Biochemist: The target is the cupin domain-containing sugar 3,4-ketoisomerase QdtA from the Patescibacteria group: MLEKFYYKNTLIAIRITRFSKGSVPHTEPQEPLGLLTLGHPKGSYLKAHIHRPKKRITNQRLQECFVVKKGKVRVDLYGPDKKFFKYLYLKQGQALLTVNGGHGFHILEDCEIFEVKNGPYIEDKDFIEVSEHKT

The starting design is a 76-residue minibinder: SSDTLTVPQAKALARKIIADGPENAKTEEIDDVMEAISDAPNSDKKGKGELLELALQAAPNNPDVHRLVAVEGKKL

Folding the sequences together gives this model.
């Protein structure tokens, strides 16, 4: 299942919990980090190929895909204005693509997570202060 | 085993935590309640609203619960 999470009409994140059949793109072609799911039965052959070098330029913000190999995490989602708006939970076999806003991770069970992001690496974190308060 | 609690199941868990004393609540139990709130449909205004109230009673000193209840309550 694919779920999209918005903050004030801005897409923040996409969570994938189950695969659809086939090769399914989940991101617009212009996004610097393309995400597809590949769900194919035994005996399928996905044709061998190379990708010709192409000049690719992006001036979009960093995007990240997290794939949980093991464990469970709570993800705190924030809008671009640094305001909290939702908790998401990820466990083994689930993925989260972050495309905007902010996020923080709370490790609920010992975990191993793949993190894939568009490059190059640039020191760009802007930390969100979590206030100890209530509504 | 791995599925999020339904709203009725999460209410039952929150009531158990309240009855046992909120200071005795396990972190996993509070996390299960918060996960259920986060996944509950906003169309279930009555059920989700009651769950939000029970969550505050079950974890009155938990800032993560308070933050979640404030945000989710506005959506109802």
């Amino acid at each position: 299942m694919l779920e999209k999470f918005y903050y004030k009409n801005t897409l923040i994140a996409i969570r994938i919990t189950r695969f659809s059949k086939g090769s399914v793109p989940h991101t617009e072609p212009q996004e610097p980090l393309g995400l597809l799911t590949l769900g194919h039965p035994k005996g399928s052959y996905l044709k061998a190929h190379i990708h010709r070098p192409k000049k690719r330029i992006t001036n979009q913000r960093l995007q990240e895909c997290f794939v949980v190999k093991k464990g469970k995490v709570r993800v705190d989602l924030y809008g671009p204005d640094k305001k909290f708006f939702k908790y998401l939970y990820l466990k083994q076999g689930q993925a989260l693509l972050t495309v905007n806003g902010g996020h923080g991770f709370h490790i609920l069970e010992d975990c191993e997570i793949f993190e894939v992001k568009n490059g190059p690496y640039i020191e760009d974190k802007d930390f969100i202060e979590v206030s100890e308060h209530k509504t | 085993s791995s599925d999020t609690l339904t709203v009725p199941q999460a209410k039952a868990l929150a009531r158990k935590i309240i009855a046992d004393g909120p200071e005795n609540a396990k972190t996993e139990e509070i996390d299960d309640v918060m996960e259920a709130i986060s996944d509950a449909p906003n169309s279930d205004k009555k059920g989700k609203g009651e769950l939000l109230e029970l969550a505050l009673q079950a974890a009155p000193n938990n800032p993560d619960v308070h933050r979640l209840v404030a945000v989710e309550g506005k959506k109802l």

Where do they meet?

Structural biologist: Binder helices 2 and 4 lie against a site made mostly of strands. There the target offers positive charges from Arg15, Lys72, Arg74 and Lys86, a negative one from Asp76, and aromatic rings including Phe84, Phe85, Tyr87 and Tyr89. Every structure and outcome here is a computed prediction, with no laboratory measurement behind it.

Biochemist: Each mutant is compared with the incumbent, the best binder so far. What's the likely effect of arginine 67 to tyrosine?

Structural biologist: Likely a large loss in binding. Arg67, on helix 4, forms a salt bridge with the target's Asp76, hydrogen-bonds to its Tyr78 and rests against its Phe84 and Tyr87. The mutant cannot be placed reliably, perhaps because a neutral ring cannot replace that charge pair.

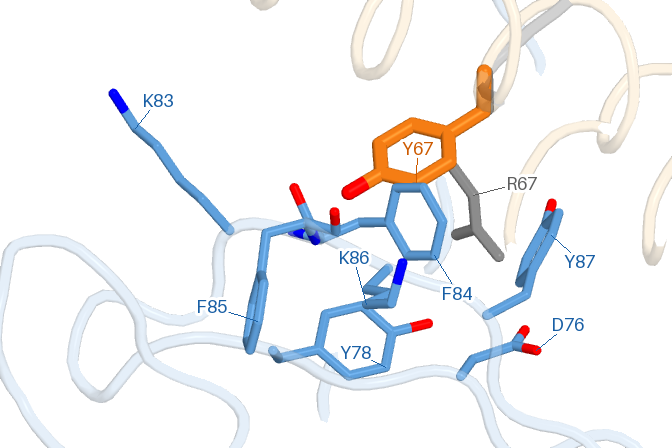
Arginine 67 to tyrosine, overlaid on the earlier pose near target Asp76, Tyr78 and Phe84, with the old side chain gray, the new orange and the target's residues blue. Each close-up shows one of several predicted models, with close polar atoms joined by dashes; the discussion ignores those that don't recur across predictions.

Biochemist: Would you expect aspartate 32 to tyrosine, methionine 34 to valine and serine 38 to asparagine together to help engagement?

Structural biologist: No, they should hinder it greatly. On helix 2, Asp32 and Met34 only graze the target, while Ser38 makes a backbone hydrogen bond with target Lys86. No dependable pose emerges, and the blame cannot be divided.

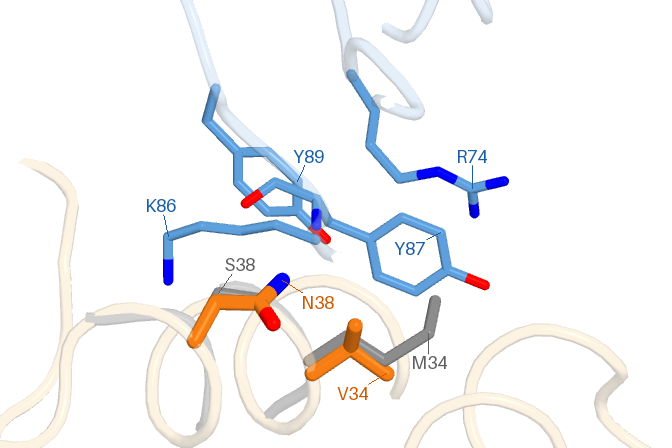
Serine 38 to asparagine and methionine 34 to valine, overlaid near target Lys86, Tyr87 and Tyr89.

Biochemist: Following glutamate 35 to aspartate, how does the binder compare?

Structural biologist: It is predicted to bind far worse, with no trustworthy pose. Glu35, on helix 2, pairs with the target's Lys72 and leans on its Tyr89. Aspartate keeps the charge but is one carbon shorter, so reach may matter.

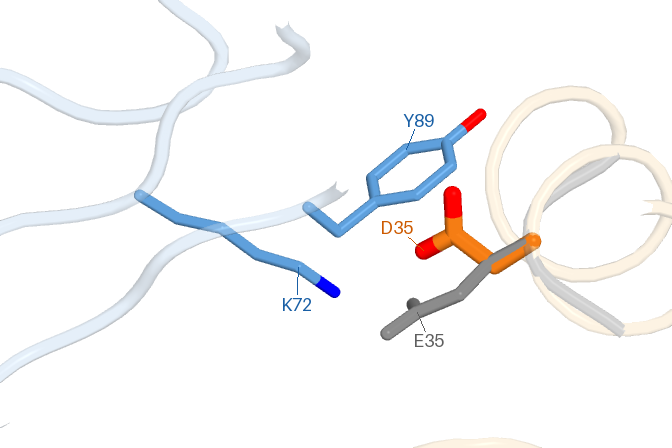
Glutamate 35 to aspartate, overlaid near target Lys72 and Tyr89.

Biochemist: Does arginine 67 to glutamine sacrifice binding strength?

Structural biologist: Yes, predicted strength falls. Gln67 still touches target Phe84 and hydrogen-bonds to target Tyr87 and His133, but the links to Asp76 and Tyr78 vanish. Neutral hydrogen bonds apparently don't make up for them.

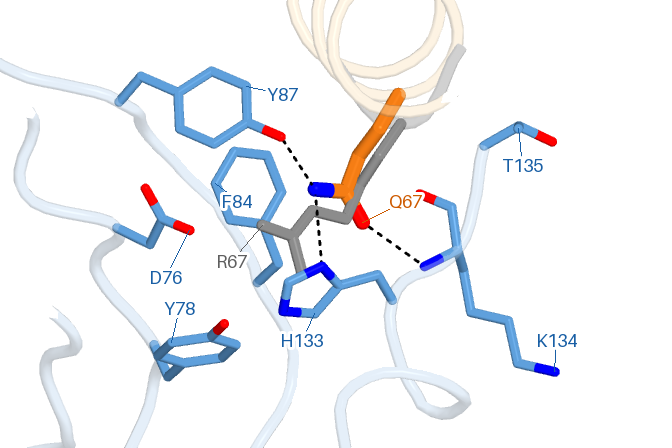
Arginine 67 to glutamine, with target Asp76, Tyr78, Tyr87 and His133.

Biochemist: How would binding shift with aspartate 31 to glutamate?

Structural biologist: It would probably strengthen. Asp31, on helix 2, merely rests on target Leu108. Glu31 keeps that contact, forms a salt bridge with target Arg74 and hydrogen-bonds to target Tyr89. The extra carbon seems to bring the charge within range. This mutant becomes the incumbent.

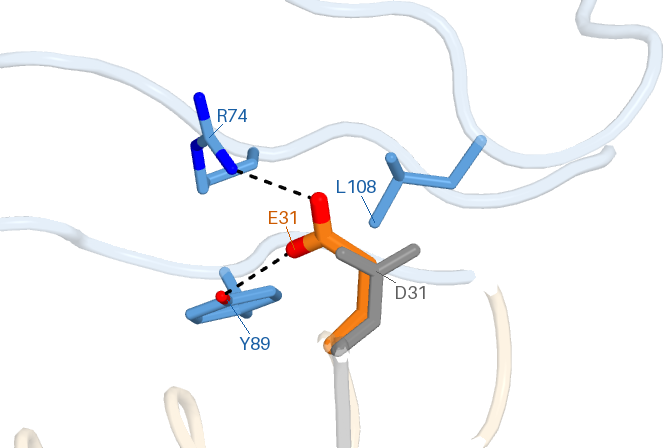
Aspartate 31 to glutamate, with target Arg74, Tyr89 and Leu108.

Biochemist: What's the likely effect of aspartate 39 to glutamate?

Structural biologist: Likely a gain, and it is carried forward. Either acid at this helix 2 position pairs with target Arg15, though glutamate also approaches the like-charged target Glu3. Binder Glu31 and Ser38 now pack against target Tyr89, so the longer link may let the helix settle better.

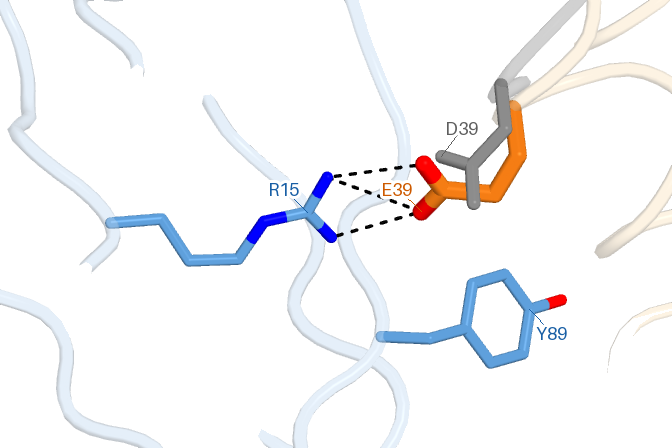
Aspartate 39 to glutamate, with target Arg15 and Tyr89.

Biochemist: Would you expect serine 2 to arginine to help?

Structural biologist: No, predicted engagement seems unaffected. Ser2, in a loop, just brushes target Lys91. Arg2 makes a backbone hydrogen bond with it, which apparently adds little. The incumbent stays.

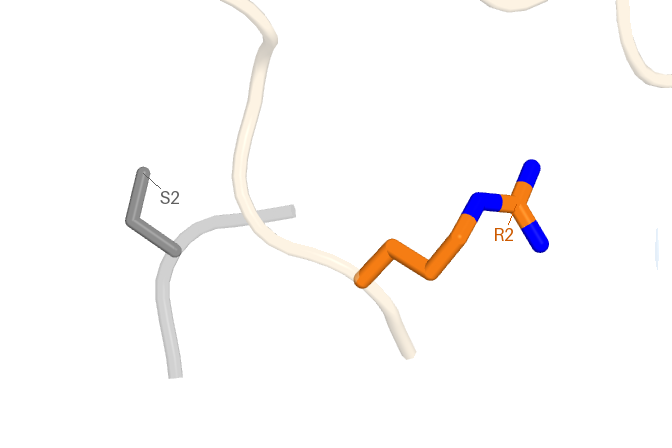
Serine 2 to arginine, with the old binder overlaid on the new pose.

Biochemist: How does a mutant with glutamate 31 to aspartate, aspartate 32 to alanine and leucine 68 to isoleucine compare?

Structural biologist: It is predicted to bind far worse. Asp31 loses the bonds to target Arg74 and Tyr89. Position 32 has no lasting contact either way, and Ile68, on helix 4, keeps target Tyr87 and adds Phe84. The shorter acid is a suspect, but this mutant doesn't isolate it.

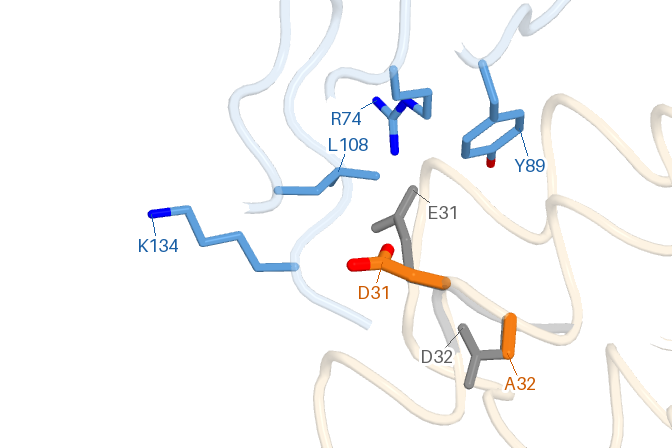
Glutamate 31 to aspartate and aspartate 32 to alanine, with target Arg74, Tyr89 and Leu108.

Biochemist: Do methionine 34 to isoleucine, glutamate 35 to tyrosine and valine 71 to tryptophan together sacrifice strength?

Structural biologist: Yes, a great deal in the prediction, which finds no convincing pose. Tyrosine removes the charge facing target Lys72, tryptophan might crowd target Phe84 and Phe85 where Val71 sits, and isoleucine adds branching near target Tyr87. Any could contribute.

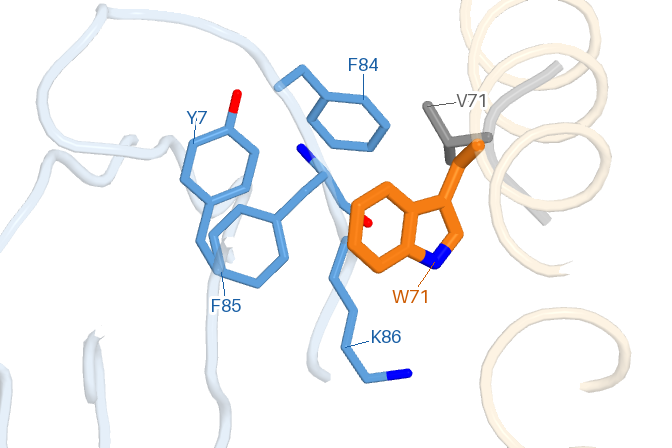
Valine 71 to tryptophan, overlaid near target Phe84 and Phe85.

Biochemist: How would binding shift with leucine 68 to glutamine?

Structural biologist: Probably not appreciably, so the incumbent stands. Gln68 lies against target Tyr87 as leucine does, suggesting this spot tolerates a polar tip. Binder Met34 gains packing while Glu31 and Ser38 lose some.

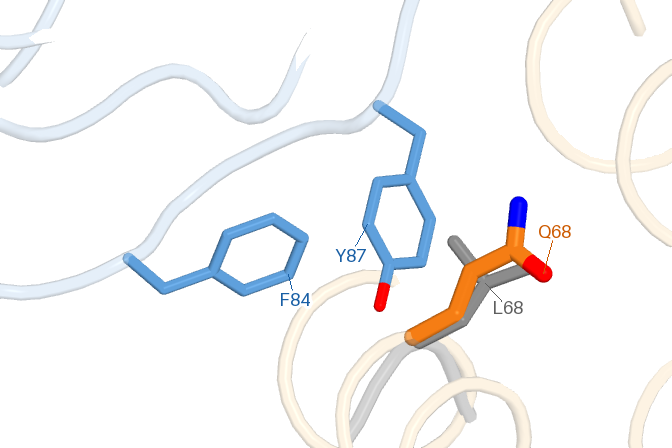
Leucine 68 to glutamine, with target Phe84 and Tyr87.

Biochemist: What's the likely effect of glutamate 39 to tyrosine?

Structural biologist: Likely a large loss. Tyr39 hydrogen-bonds to the target's Arg15 and Tyr89 backbone and presses against its Arg15 and Leu88. But the salt bridge is gone, and binder Glu31 and Ser38 stop packing on Tyr89. Charge seems worth more here than bulk.

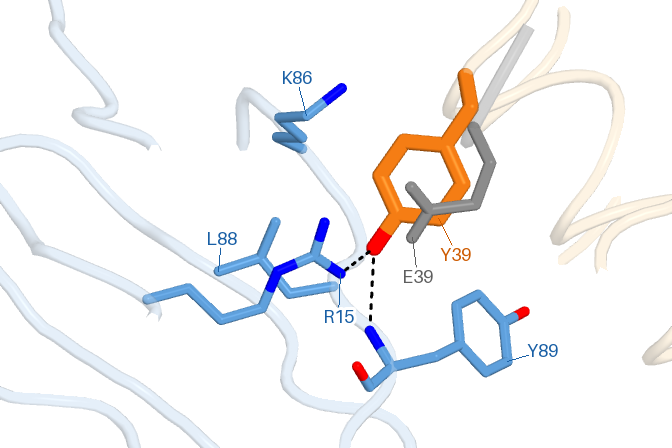
Glutamate 39 to tyrosine, with target Arg15, Leu88 and Tyr89.

Biochemist: Would you expect serine 2 to arginine, lysine 11 to isoleucine and leucine 68 to glutamine together to help?

Structural biologist: Yes, they should help, and all three enter the incumbent. Arg2 and Gln68 make the contacts they made separately, when neither helped. Position 11, on helix 1, has no persistent target contact before or after. The contacts don't explain the gain, which could come from Ile11 or the combination.

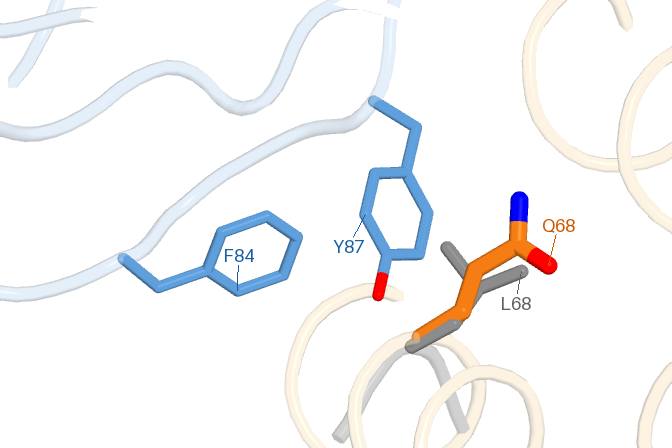
Leucine 68 to glutamine within the combined mutant, with target Phe84 and Tyr87.

Biochemist: Following methionine 34 to lysine, how does the binder compare?

Structural biologist: It is predicted to bind far worse and has no reliable placement. Met34 now nestles against target Arg74 and Tyr87. Lysine would put a positive charge beside that arginine, plausibly repelling it.

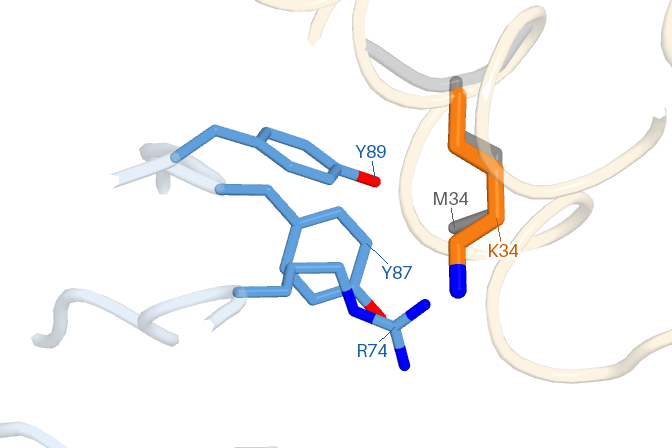
Methionine 34 to lysine, overlaid near target Arg74 and Tyr87.

Biochemist: Does glutamate 31 to lysine sacrifice strength?

Structural biologist: Yes, the predicted loss is large, and the pose becomes uncertain. Reversing the charge presumably turns attraction to target Arg74 into repulsion.

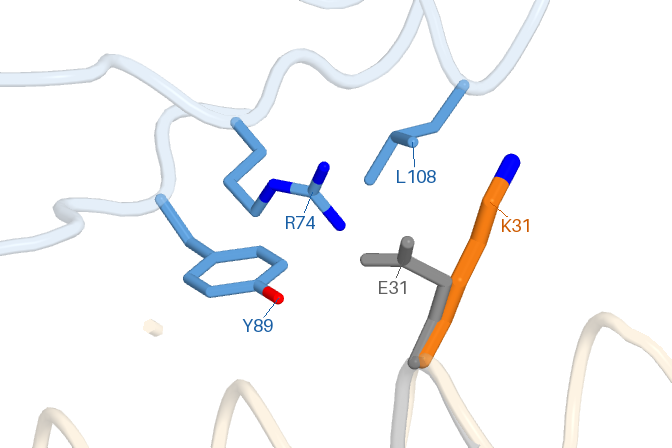
Glutamate 31 to lysine, overlaid near target Arg74 and Tyr89.

Biochemist: How would binding shift with glutamate 31 to aspartate alone?

Structural biologist: It would likely weaken. Asp31 loses the salt bridge to target Arg74 and only skims target Tyr89 and Leu108. With the charge unchanged, this points to length.

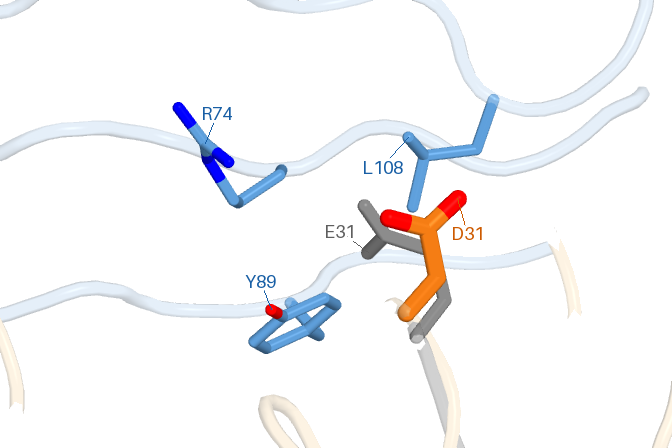
Glutamate 31 to aspartate, with target Arg74, Tyr89 and Leu108.

Biochemist: What's the likely effect of arginine 2 to methionine, arginine 67 to methionine and lysine 75 to arginine?

Structural biologist: Likely a large loss. Met2 gives up the hydrogen bond with target Lys91, and Met67 retains only target Phe84. Arg75, on helix 4, preserves lysine's hydrogen bond to the target's Phe85 backbone. Binder Asp64 also loses its backbone bond with target Tyr87. Losing Arg67 fits the earlier results, though it isn't isolated here.

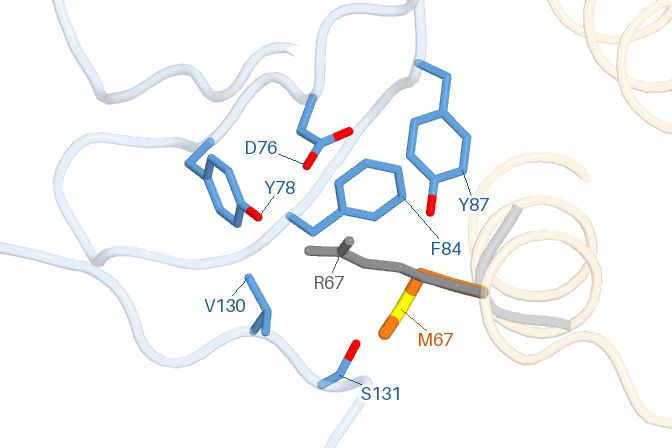
Arginine 67 to methionine, with target Asp76, Tyr78 and Phe84.

Biochemist: Would you expect glutamate 35 to asparagine to help?

Structural biologist: No, it should hinder engagement severely, and no credible pose appears. Asparagine is shorter and neutral. Since aspartate also fares badly, pairing with target Lys72 while covering Tyr89 seems to need glutamate's length.

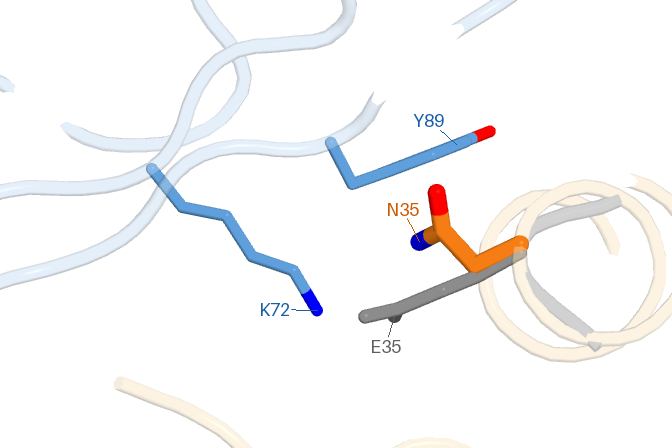
Glutamate 35 to asparagine, overlaid near target Lys72 and Tyr89.

Biochemist: Following glutamate 39 to aspartate, how does the binder compare?

Structural biologist: It is predicted to bind worse. Asp39 still pairs with target Arg15 and avoids target Glu3, so its own contacts don't explain the drop. Elsewhere, binder Glu35 and Ser38 gain bonds while Asp64 loses its backbone bond with target Tyr87, hinting at a shifted fit.

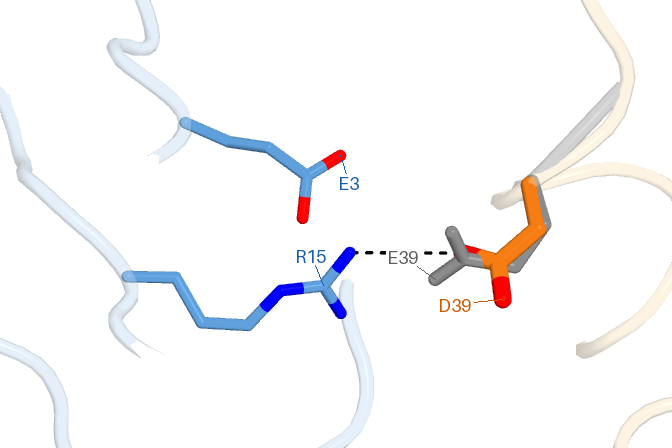
Glutamate 39 to aspartate, with target Glu3 and Arg15.

Biochemist: Which design comes out best?

Structural biologist: The one carrying Arg2, Ile11, Glu31, Glu39 and Gln68. It is predicted to bind far better than the start, with a confidently modelled interface: SRDTLTVPQAIALARKIIADGPENAKTEEIEDVMEAISEAPNSDKKGKGELLELALQAAPNNPDVHRQVAVEGKKL

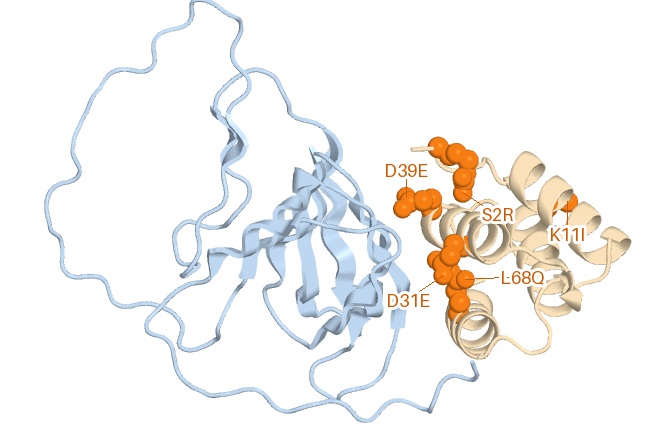
The final complex, with the target pale blue, the binder pale orange and side chains that differ from the start as orange spheres.

Biochemist: What does this target want from a binder?

Structural biologist: The predictions favor long acidic side chains along helix 2: glutamates at 31, 35 and 39, facing the target's Arg74, Lys72 and Arg15. Between them, uncharged Met34 suits the target's Arg74 and Tyr87.

On helix 4 they favor Arg67, which bridges to target Asp76 among aromatic rings. Binder Asp64 and Glu72 pair with target Arg74 and Lys86, and Val71 covers target Phe84 and Phe85, though none is varied alone. Position 68 accepts leucine or glutamine.

The predictions argue against shortening those three glutamates, making 35 or 39 neutral, putting lysine at 31 or 34, or trading Arg67 for an uncharged residue.